Designing a minibinder against a Eubacterium DUF7698 protein

The target is a DUF7698 family protein from Eubacterium, or possibly one domain of it: MKKIKLFEDLEKGIVNYKEVKFNNTLYVAYQHAKQSGNDLIDFDEVIWDRDVEDIMDFCKENDIKQFTISSTYSSLIETVALFEENGAKLRGLTKTKSCIKDYMTGEPKMIPAFLMVI

The site spans a helix, the loop before it and neighbouring strands, mixing hydrophobic side chains with glutamates.

We start from this 70-residue minibinder: GPSIEEIVQQAQADMAAAGDDNKAMFAVLVKTKKALMGKPEIKDPDVVNLILIPLVQMHLDQRKAKEAAQ

Predicted structure:
């Protein structure tokens, strides 16, 4: 997975989270994708409308060209449309690794996701 | 009101008319979601997204066909 310096520094305690501005929804998605072993950032929780512009700005500033959305909430389609209004495009449907592991095999479950490109 | 099958059939027709226009596609998806959410048979909003996924795939297939024809 592409390393994001700010987020790595936050995890290591090099940067104080009270002293920097960052989008928490994106940071959580980054951490979950790392835990699951995904190559792309995956949004597996609710994405609020107010976060979409900040997420897109951060992606452009940090040369993040792709991400996935695997979350399953009632306004998901409207969220994807809002990402398209803000410069992303739905490329296709893909599979991503869930944070939930199959206890019988220990492997992450593969779940469907929207592939978004910038 | 229309049945679930009639809602899906209308959505397929609307998606075909949208062609490769992503904005038109999302308008069809939002309209279809609202119609499905009005059905008492549908108790879980996540089931609605599973119905919408094939419509997204139909749009993506239309985009691929148009690109291959160019």
């Amino acid at each position: 997975m592409k390393k994001i310096k700010l987020f790595e520094d936050l995890e290591k305690g090099i940067v104080n989270y009270k002293e920097v501005k960052f989008n928490n929804t994106l940071y959580v998605a980054y951490q979950h994708a790392k835990q699951s072993g995904n190559d792309l950032i995956d949004f597996d929780e609710v994405i609020w409308d107010r976060d979409v512009e900040d997420i897109m700005d951060f992606c452009k500033e940090n040369d993040i060209k792709q991400f996935t959305i695997s979350s399953t909430y009632s306004s998901l389609i409207e969220t994807v449309a809002l990402f398209e209004e803000n410069g992303a495009k739905l490329r296709g449907l893909t599979k991503t690794k869930s944070c939930i592991k199959d206890y019988m095999t220990g492997e992450p479950k593969m779940i469907p996701a929207f592939l978004m490109v910038i | 009101g229309p049945s679930i099958e009639e809602i899906v059939q209308q959505a397929q027709a609307d998606m075909a008319a949208a062609g490769d226009d992503n904005k038109a596609m999302f308008a069809v998806l939002v309209k279809t979601k609202k119609a499905l959410m009005g059905k008492p048979e549908i108790k879980d909003p996540d089931v609605v997204n599973l119905i919408l996924i094939p419509l997204v795939q139909m749009h993506l297939d239309q985009r691929k066909a148009k690109e291959a024809a160019q």

All structures and binding outcomes here are predicted by computation, not measured. Each design modifies the baseline, the best binder so far. Residues numbered above 70 are the target's, and the rest are the binder's.

1. Q: Would phenylalanine 26 to glutamate with leucine 60 to glutamine make a stronger or weaker candidate? A: Weaker, by prediction. Neither the start nor this design, altered in helices 2 and 3, docks convincingly, so contacts cannot explain the decline.

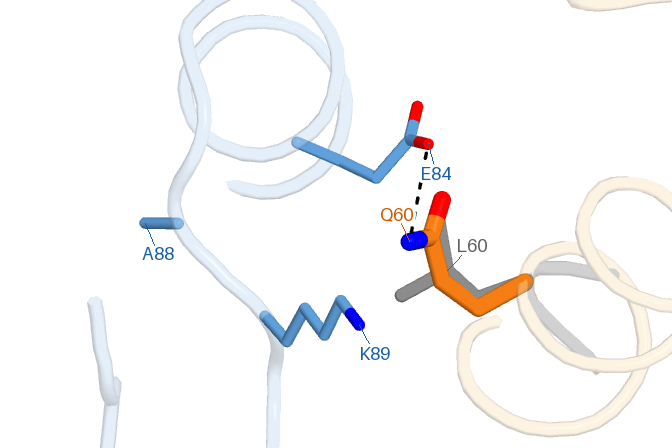
Leucine 60 to glutamine near target Glu84, Ala88 and Lys89 (blue), old side chain gray and new orange, with the old binder laid onto the new pose. These views use one predicted model apiece and draw its polar contacts as dashes; the text counts only contacts that most of the models share.

2. Q: If built, would valine 30 to phenylalanine with leucine 50 to proline beat the baseline? A: The prediction is yes, by far. A defined interface appears, with Phe30 in helix 2 lying against target Ile77 and Glu78. Its larger ring plausibly covers hydrophobic surface that valine cannot. Pro50 in helix 3 makes no lasting contact but could reshape the binder, so neither gets sole credit. Both carry forward.

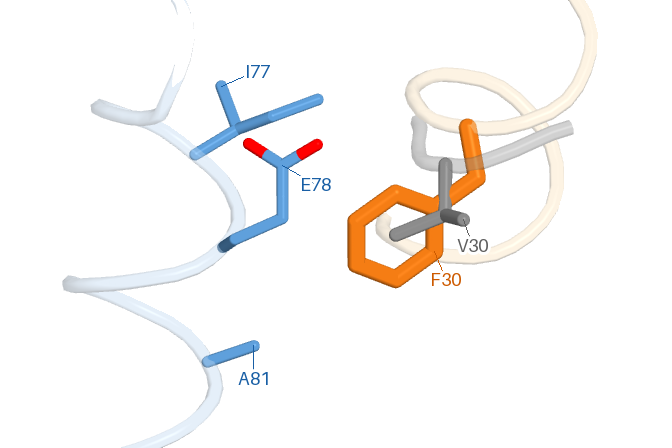
Valine 30 to phenylalanine, beside target Ile77, Glu78 and Ala81.

3. Q: Is alanine 17 to lysine, with proline 54 to aspartate and valine 56 to threonine, an upgrade? A: Yes, a predicted upgrade. Positions 17 (helix 1) and 54 (helix 3) make no steady contact before or after, though removing proline may stabilize helix 3. Thr56 keeps target Leu93 but loses Phe114. Asn22 gains contact with Glu84 and a hydrogen bond to the Leu90 backbone, which Arg63 releases, while Ile53 takes over from Leu60 at Leu93. All three replacements enter the baseline.

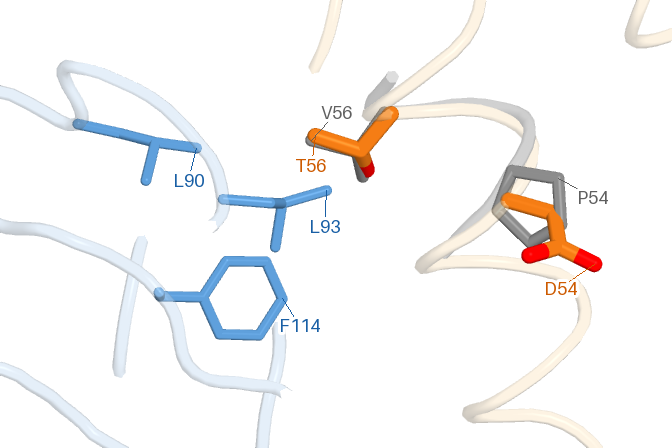
Valine 56 to threonine and proline 54 to aspartate, with target Leu90, Leu93 and Phe114.

4. Q: Does phenylalanine 30 to tyrosine with leucine 52 to valine give the target a stronger partner? A: No, a far weaker one is predicted. Phe30 and Leu52 both touch target Ile77 in the baseline, whereas this design has no reliable placement. An added hydroxyl and a shorter side chain may spoil that hydrophobic fit.

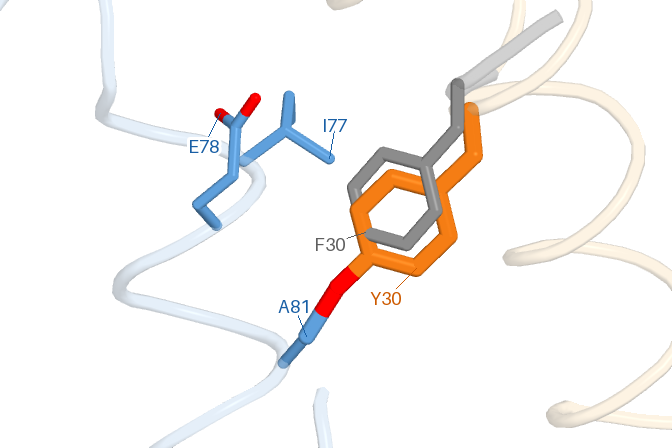
Phenylalanine 30 to tyrosine, beside target Ile77, Glu78 and Ala81.

5. Q: Would phenylalanine 30 to alanine, asparagine 49 to aspartate and isoleucine 53 to lysine strengthen or weaken binding? A: Weaken it greatly, as modelled. Ala30 only grazes target Ile77 and Glu78. Asp49 touches Thr72, giving up Leu76 and a hydrogen bond to the Tyr73 backbone, and Lys53 brings charge against Leu93 and Phe114. New hydrogen bonds elsewhere apparently cannot compensate.

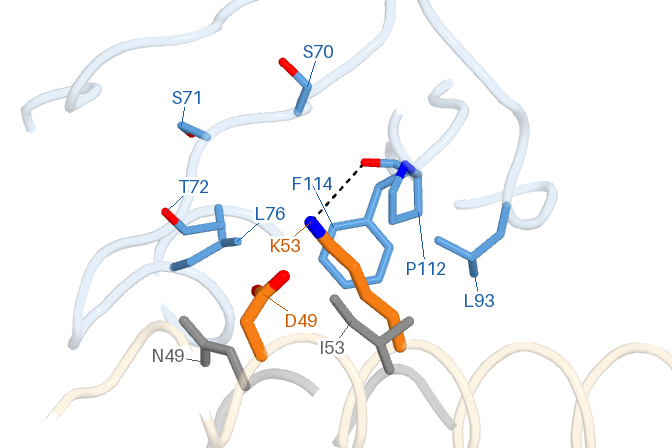
Isoleucine 53 to lysine and asparagine 49 to aspartate, with target Thr72, Leu76, Leu93 and Phe114.

6. Q: Would a design with lysine 33 to histidine and threonine 56 to methionine beat the baseline? A: Probably not; it is predicted to fall far short. Lys33, in helix 2, touches target Ile77, hydrogen-bonds to the Ser74 backbone and forms a salt bridge with Glu78. Shorter, mostly neutral histidine probably cannot do all three, and the binder's position becomes uncertain.

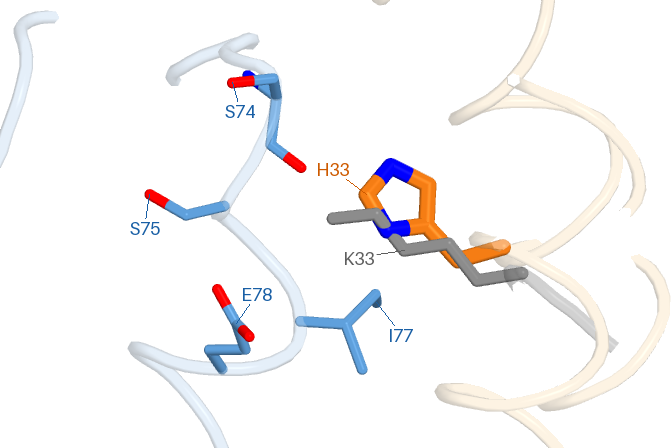
Lysine 33 to histidine, beside target Ser74, Ile77 and Glu78.

7. Q: Is asparagine 22 to histidine with lysine 33 to tyrosine an upgrade? A: No, a large predicted downgrade. No clear binding mode remains. The rings may disrupt polar links at two points along helix 2: Asn22's hydrogen bonds to target Glu84 and Leu90, and Lys33's salt bridge.

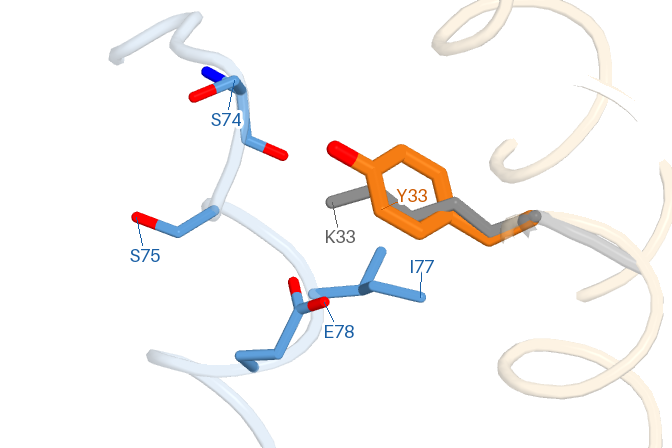
Lysine 33 to tyrosine, laid onto the earlier pose near target Ser74, Ile77 and Glu78.

8. Q: Can you tell whether phenylalanine 26 to leucine, asparagine 49 to proline and isoleucine 53 to alanine make a stronger partner? A: A much weaker one is expected. The design finds no dependable pose. Smaller side chains may underfill Phe26's patch (target Val80, Ala81 and Glu84) and Ile53's (Leu93 and Phe114), and proline cannot supply Asn49's hydrogen bond.

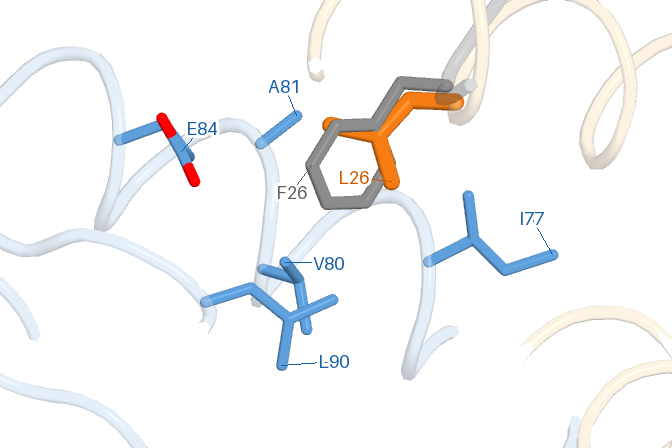
Phenylalanine 26 to leucine, beside target Val80, Ala81 and Glu84.

9. Q: Would asparagine 22 to glutamate with phenylalanine 26 to lysine bind more strongly or more weakly? A: Far more weakly, by prediction. Docking becomes uncertain. Glu22 may repel target Glu84, which asparagine hydrogen-bonds to, while charged Lys26 probably suits Val80 and Ala81 poorly.

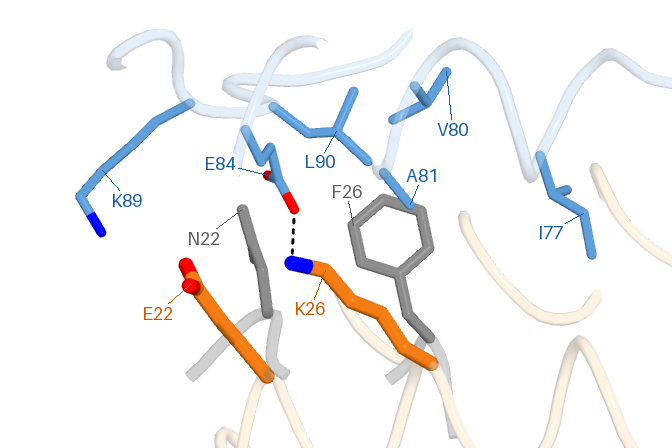
Phenylalanine 26 to lysine and asparagine 22 to glutamate, with target Val80, Glu84 and Leu90.

10. Q: Once built, would phenylalanine 26 to tyrosine with leucine 52 to glutamine outdo the baseline? A: Probably not; they are computed to be about even. Tyr26 keeps the ring's contacts, adding target Ile77 and a hydrogen bond to Glu84, and Gln52 still touches Ile77. However, Asn22 cedes its Leu90 bond to Arg63 and Lys33 leaves Ile77, so gains and losses may cancel.

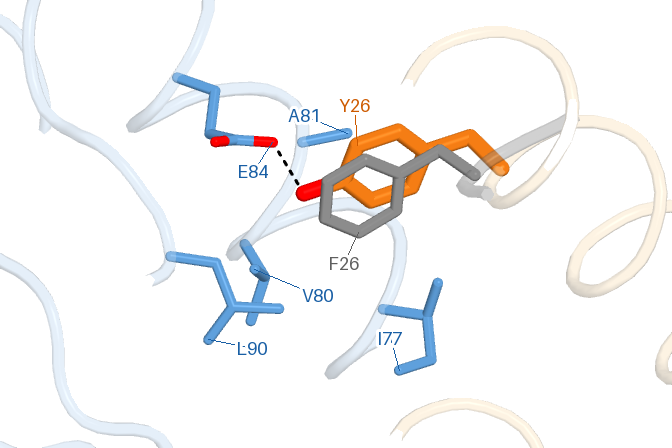
Phenylalanine 26 to tyrosine, beside target Ile77, Val80, Ala81 and Glu84.

11. Q: Is asparagine 22 to arginine, with phenylalanine 26 to methionine and leucine 29 to valine, an upgrade? A: No, a steep modelled downgrade. The binder has no convincing placement. Leu29 only brushes target Ile77, so losing Asn22's compact hydrogen bonding and Phe26's ring seems the likelier cause.

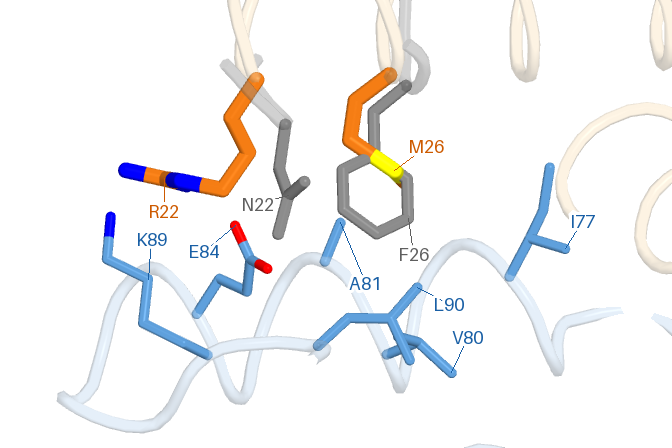
Asparagine 22 to arginine and phenylalanine 26 to methionine, laid onto the earlier pose near target Val80, Glu84 and Leu90.

12. Q: Does phenylalanine 30 to arginine with leucine 52 to tyrosine offer a stronger partner? A: No, a far weaker one, as computed. Arginine could in principle pair with target Glu78, but no trustworthy pose emerges. Charge and extra bulk probably disturb the packing around Ile77.

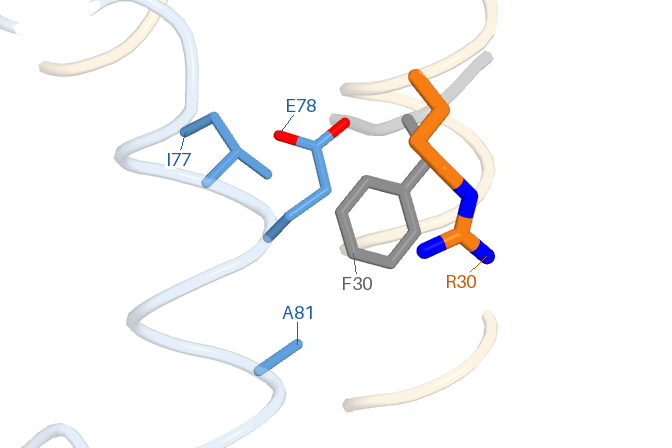
Phenylalanine 30 to arginine, beside target Ile77, Glu78 and Ala81.

13. Q: Would asparagine 22 to threonine, phenylalanine 26 to threonine and proline 45 to alanine yield a stronger or weaker candidate? A: Much weaker, the prediction says. Both threonines hydrogen-bond to target Glu84, but Thr22 loses the Leu90 backbone and Thr26 loses Val80. In helix 3, Ala45 scarcely reaches Ser74, where proline rests. Hydrogen bonds seem a poor substitute for the lost packing.

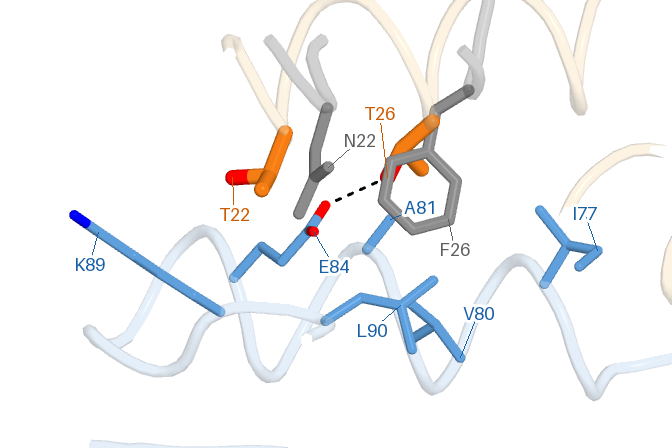
Phenylalanine 26 to threonine and asparagine 22 to threonine, with target Val80, Glu84 and Leu90.

14. Q: Would phenylalanine 30 to lysine, aspartate 46 to serine and glutamine 57 to isoleucine beat the baseline? A: Probably not; a large shortfall is predicted. Lys30 merely skims target Ala81, and Ser46 loses aspartate's contact with Tyr73 and its bond to the Ser74 backbone. Ile57 retains Leu93, so the damage more likely lies at the target's helix and loop.

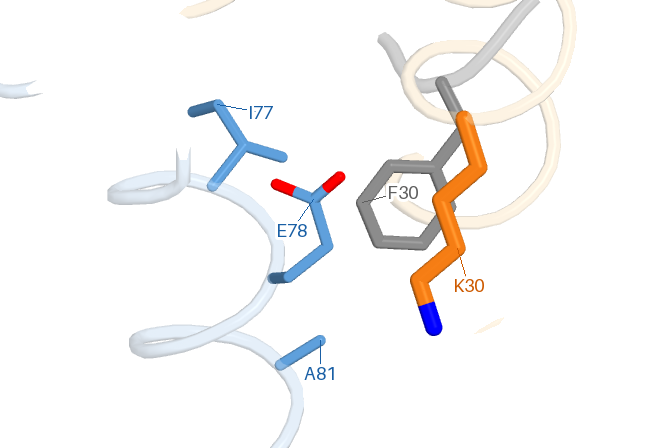
Phenylalanine 30 to lysine, beside target Ile77, Glu78 and Ala81.

15. Q: Is phenylalanine 26 to isoleucine, with phenylalanine 30 to isoleucine and aspartate 46 to threonine, an upgrade? A: No, more of a predicted sidegrade. Ile26 keeps phenylalanine's contacts and adds target Ile77, Ile30 holds only Ile77, and Thr46 keeps Tyr73 without the Ser74 bond. Met25 also reaches Leu90. Hydrophobic bulk may therefore matter more than aromaticity. The baseline stays.

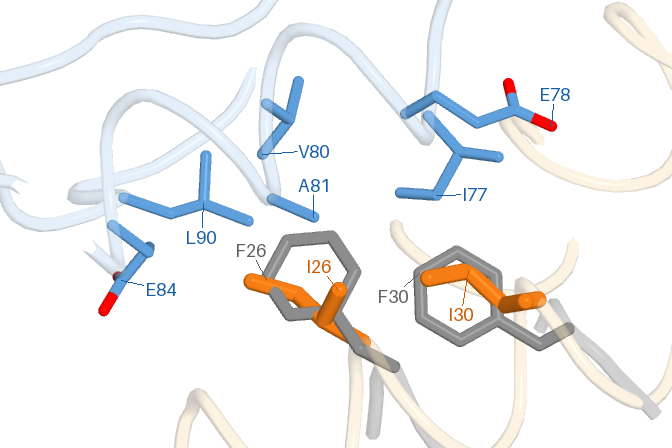
Phenylalanine 26 to isoleucine and phenylalanine 30 to isoleucine, with target Ile77, Val80 and Ala81.

16. Q: Could you check whether leucine 29 to methionine with threonine 56 to leucine makes a stronger partner? A: It makes a far weaker one, as modelled. Met29 settles against target Ile77, and Leu56 trades Leu93 for Leu90 and Phe114. Meanwhile Lys33 loses Ile77 and Asn49 loses Leu76. The fit may shift, but the contacts do not readily explain so large a drop.

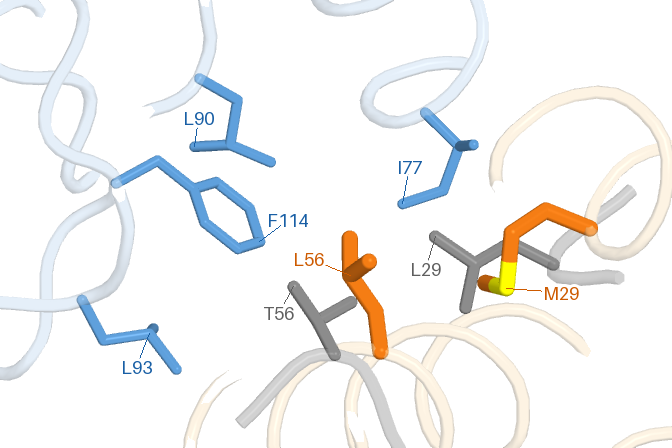
Threonine 56 to leucine and leucine 29 to methionine, with target Ile77, Leu90, Leu93 and Phe114.

17. Q: Would aspartate 46 to methionine, glutamine 57 to valine and leucine 60 to aspartate strengthen or weaken binding? A: Weaken it sharply, by prediction. Met46 touches target Thr72 and Tyr73 but lacks the Ser74 bond, while Val57 and Asp60 retain Leu93 and Gly92, respectively. Asn49 loses Leu76, Ile53 loses Leu93, and Arg63 bonds to the Arg91 backbone, bringing two positive charges close. Lost packing and repulsion may both contribute.

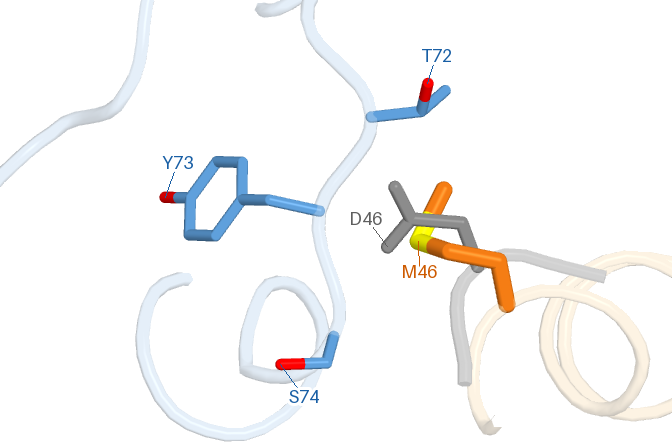
Aspartate 46 to methionine, beside target Thr72, Tyr73 and Ser74.

The best binder is design 3, which adds its three replacements to the two from design 2. It has a confidently modelled interface and is predicted to bind far better than the start: GPSIEEIVQQAQADMAKAGDDNKAMFAVLFKTKKALMGKPEIKDPDVVNPILIDLTQMHLDQRKAKEAAQ

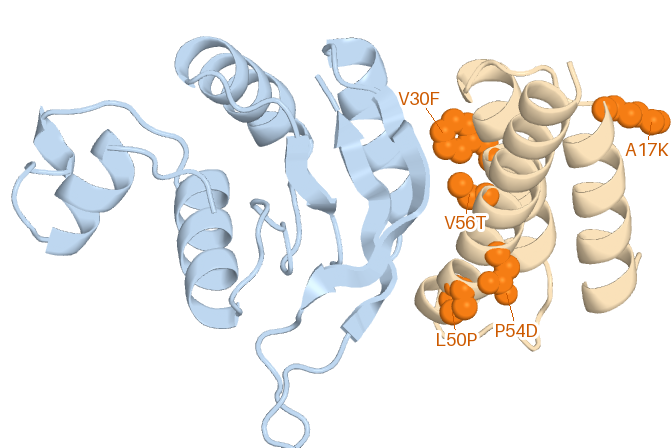
The final complex, with the target pale blue, the binder pale orange and side chains that differ from the start as orange spheres.

What does this target want? Since replacements always come in groups, individual preferences are inferences. Against the target's helix, the predictions favor substantial hydrophobic side chains at binder positions 26 and 30. Phenylalanine serves at both, while paired isoleucines, or tyrosine at 26, appear tolerable. Leu52 also meets target Ile77, where glutamine seems acceptable. On the strands, hydrophobic Ile53 covers Leu93 and Phe114, supported by Thr56 and Gln57 at Leu93 and Leu60 at Gly92.

Around this core, the predictions favor polar side chains of the right reach: Asn22 for target Glu84 and the Leu90 backbone, Lys33 for Glu78 and the Ser74 backbone, and Asp46 and Asn49 for the loop backbone beside Pro45, though threonine can apparently serve at 46. They disfavor designs that put charged or small residues at 26, 30 or 53, replace Asn22, Lys33 or Asn49, or enlarge Thr56.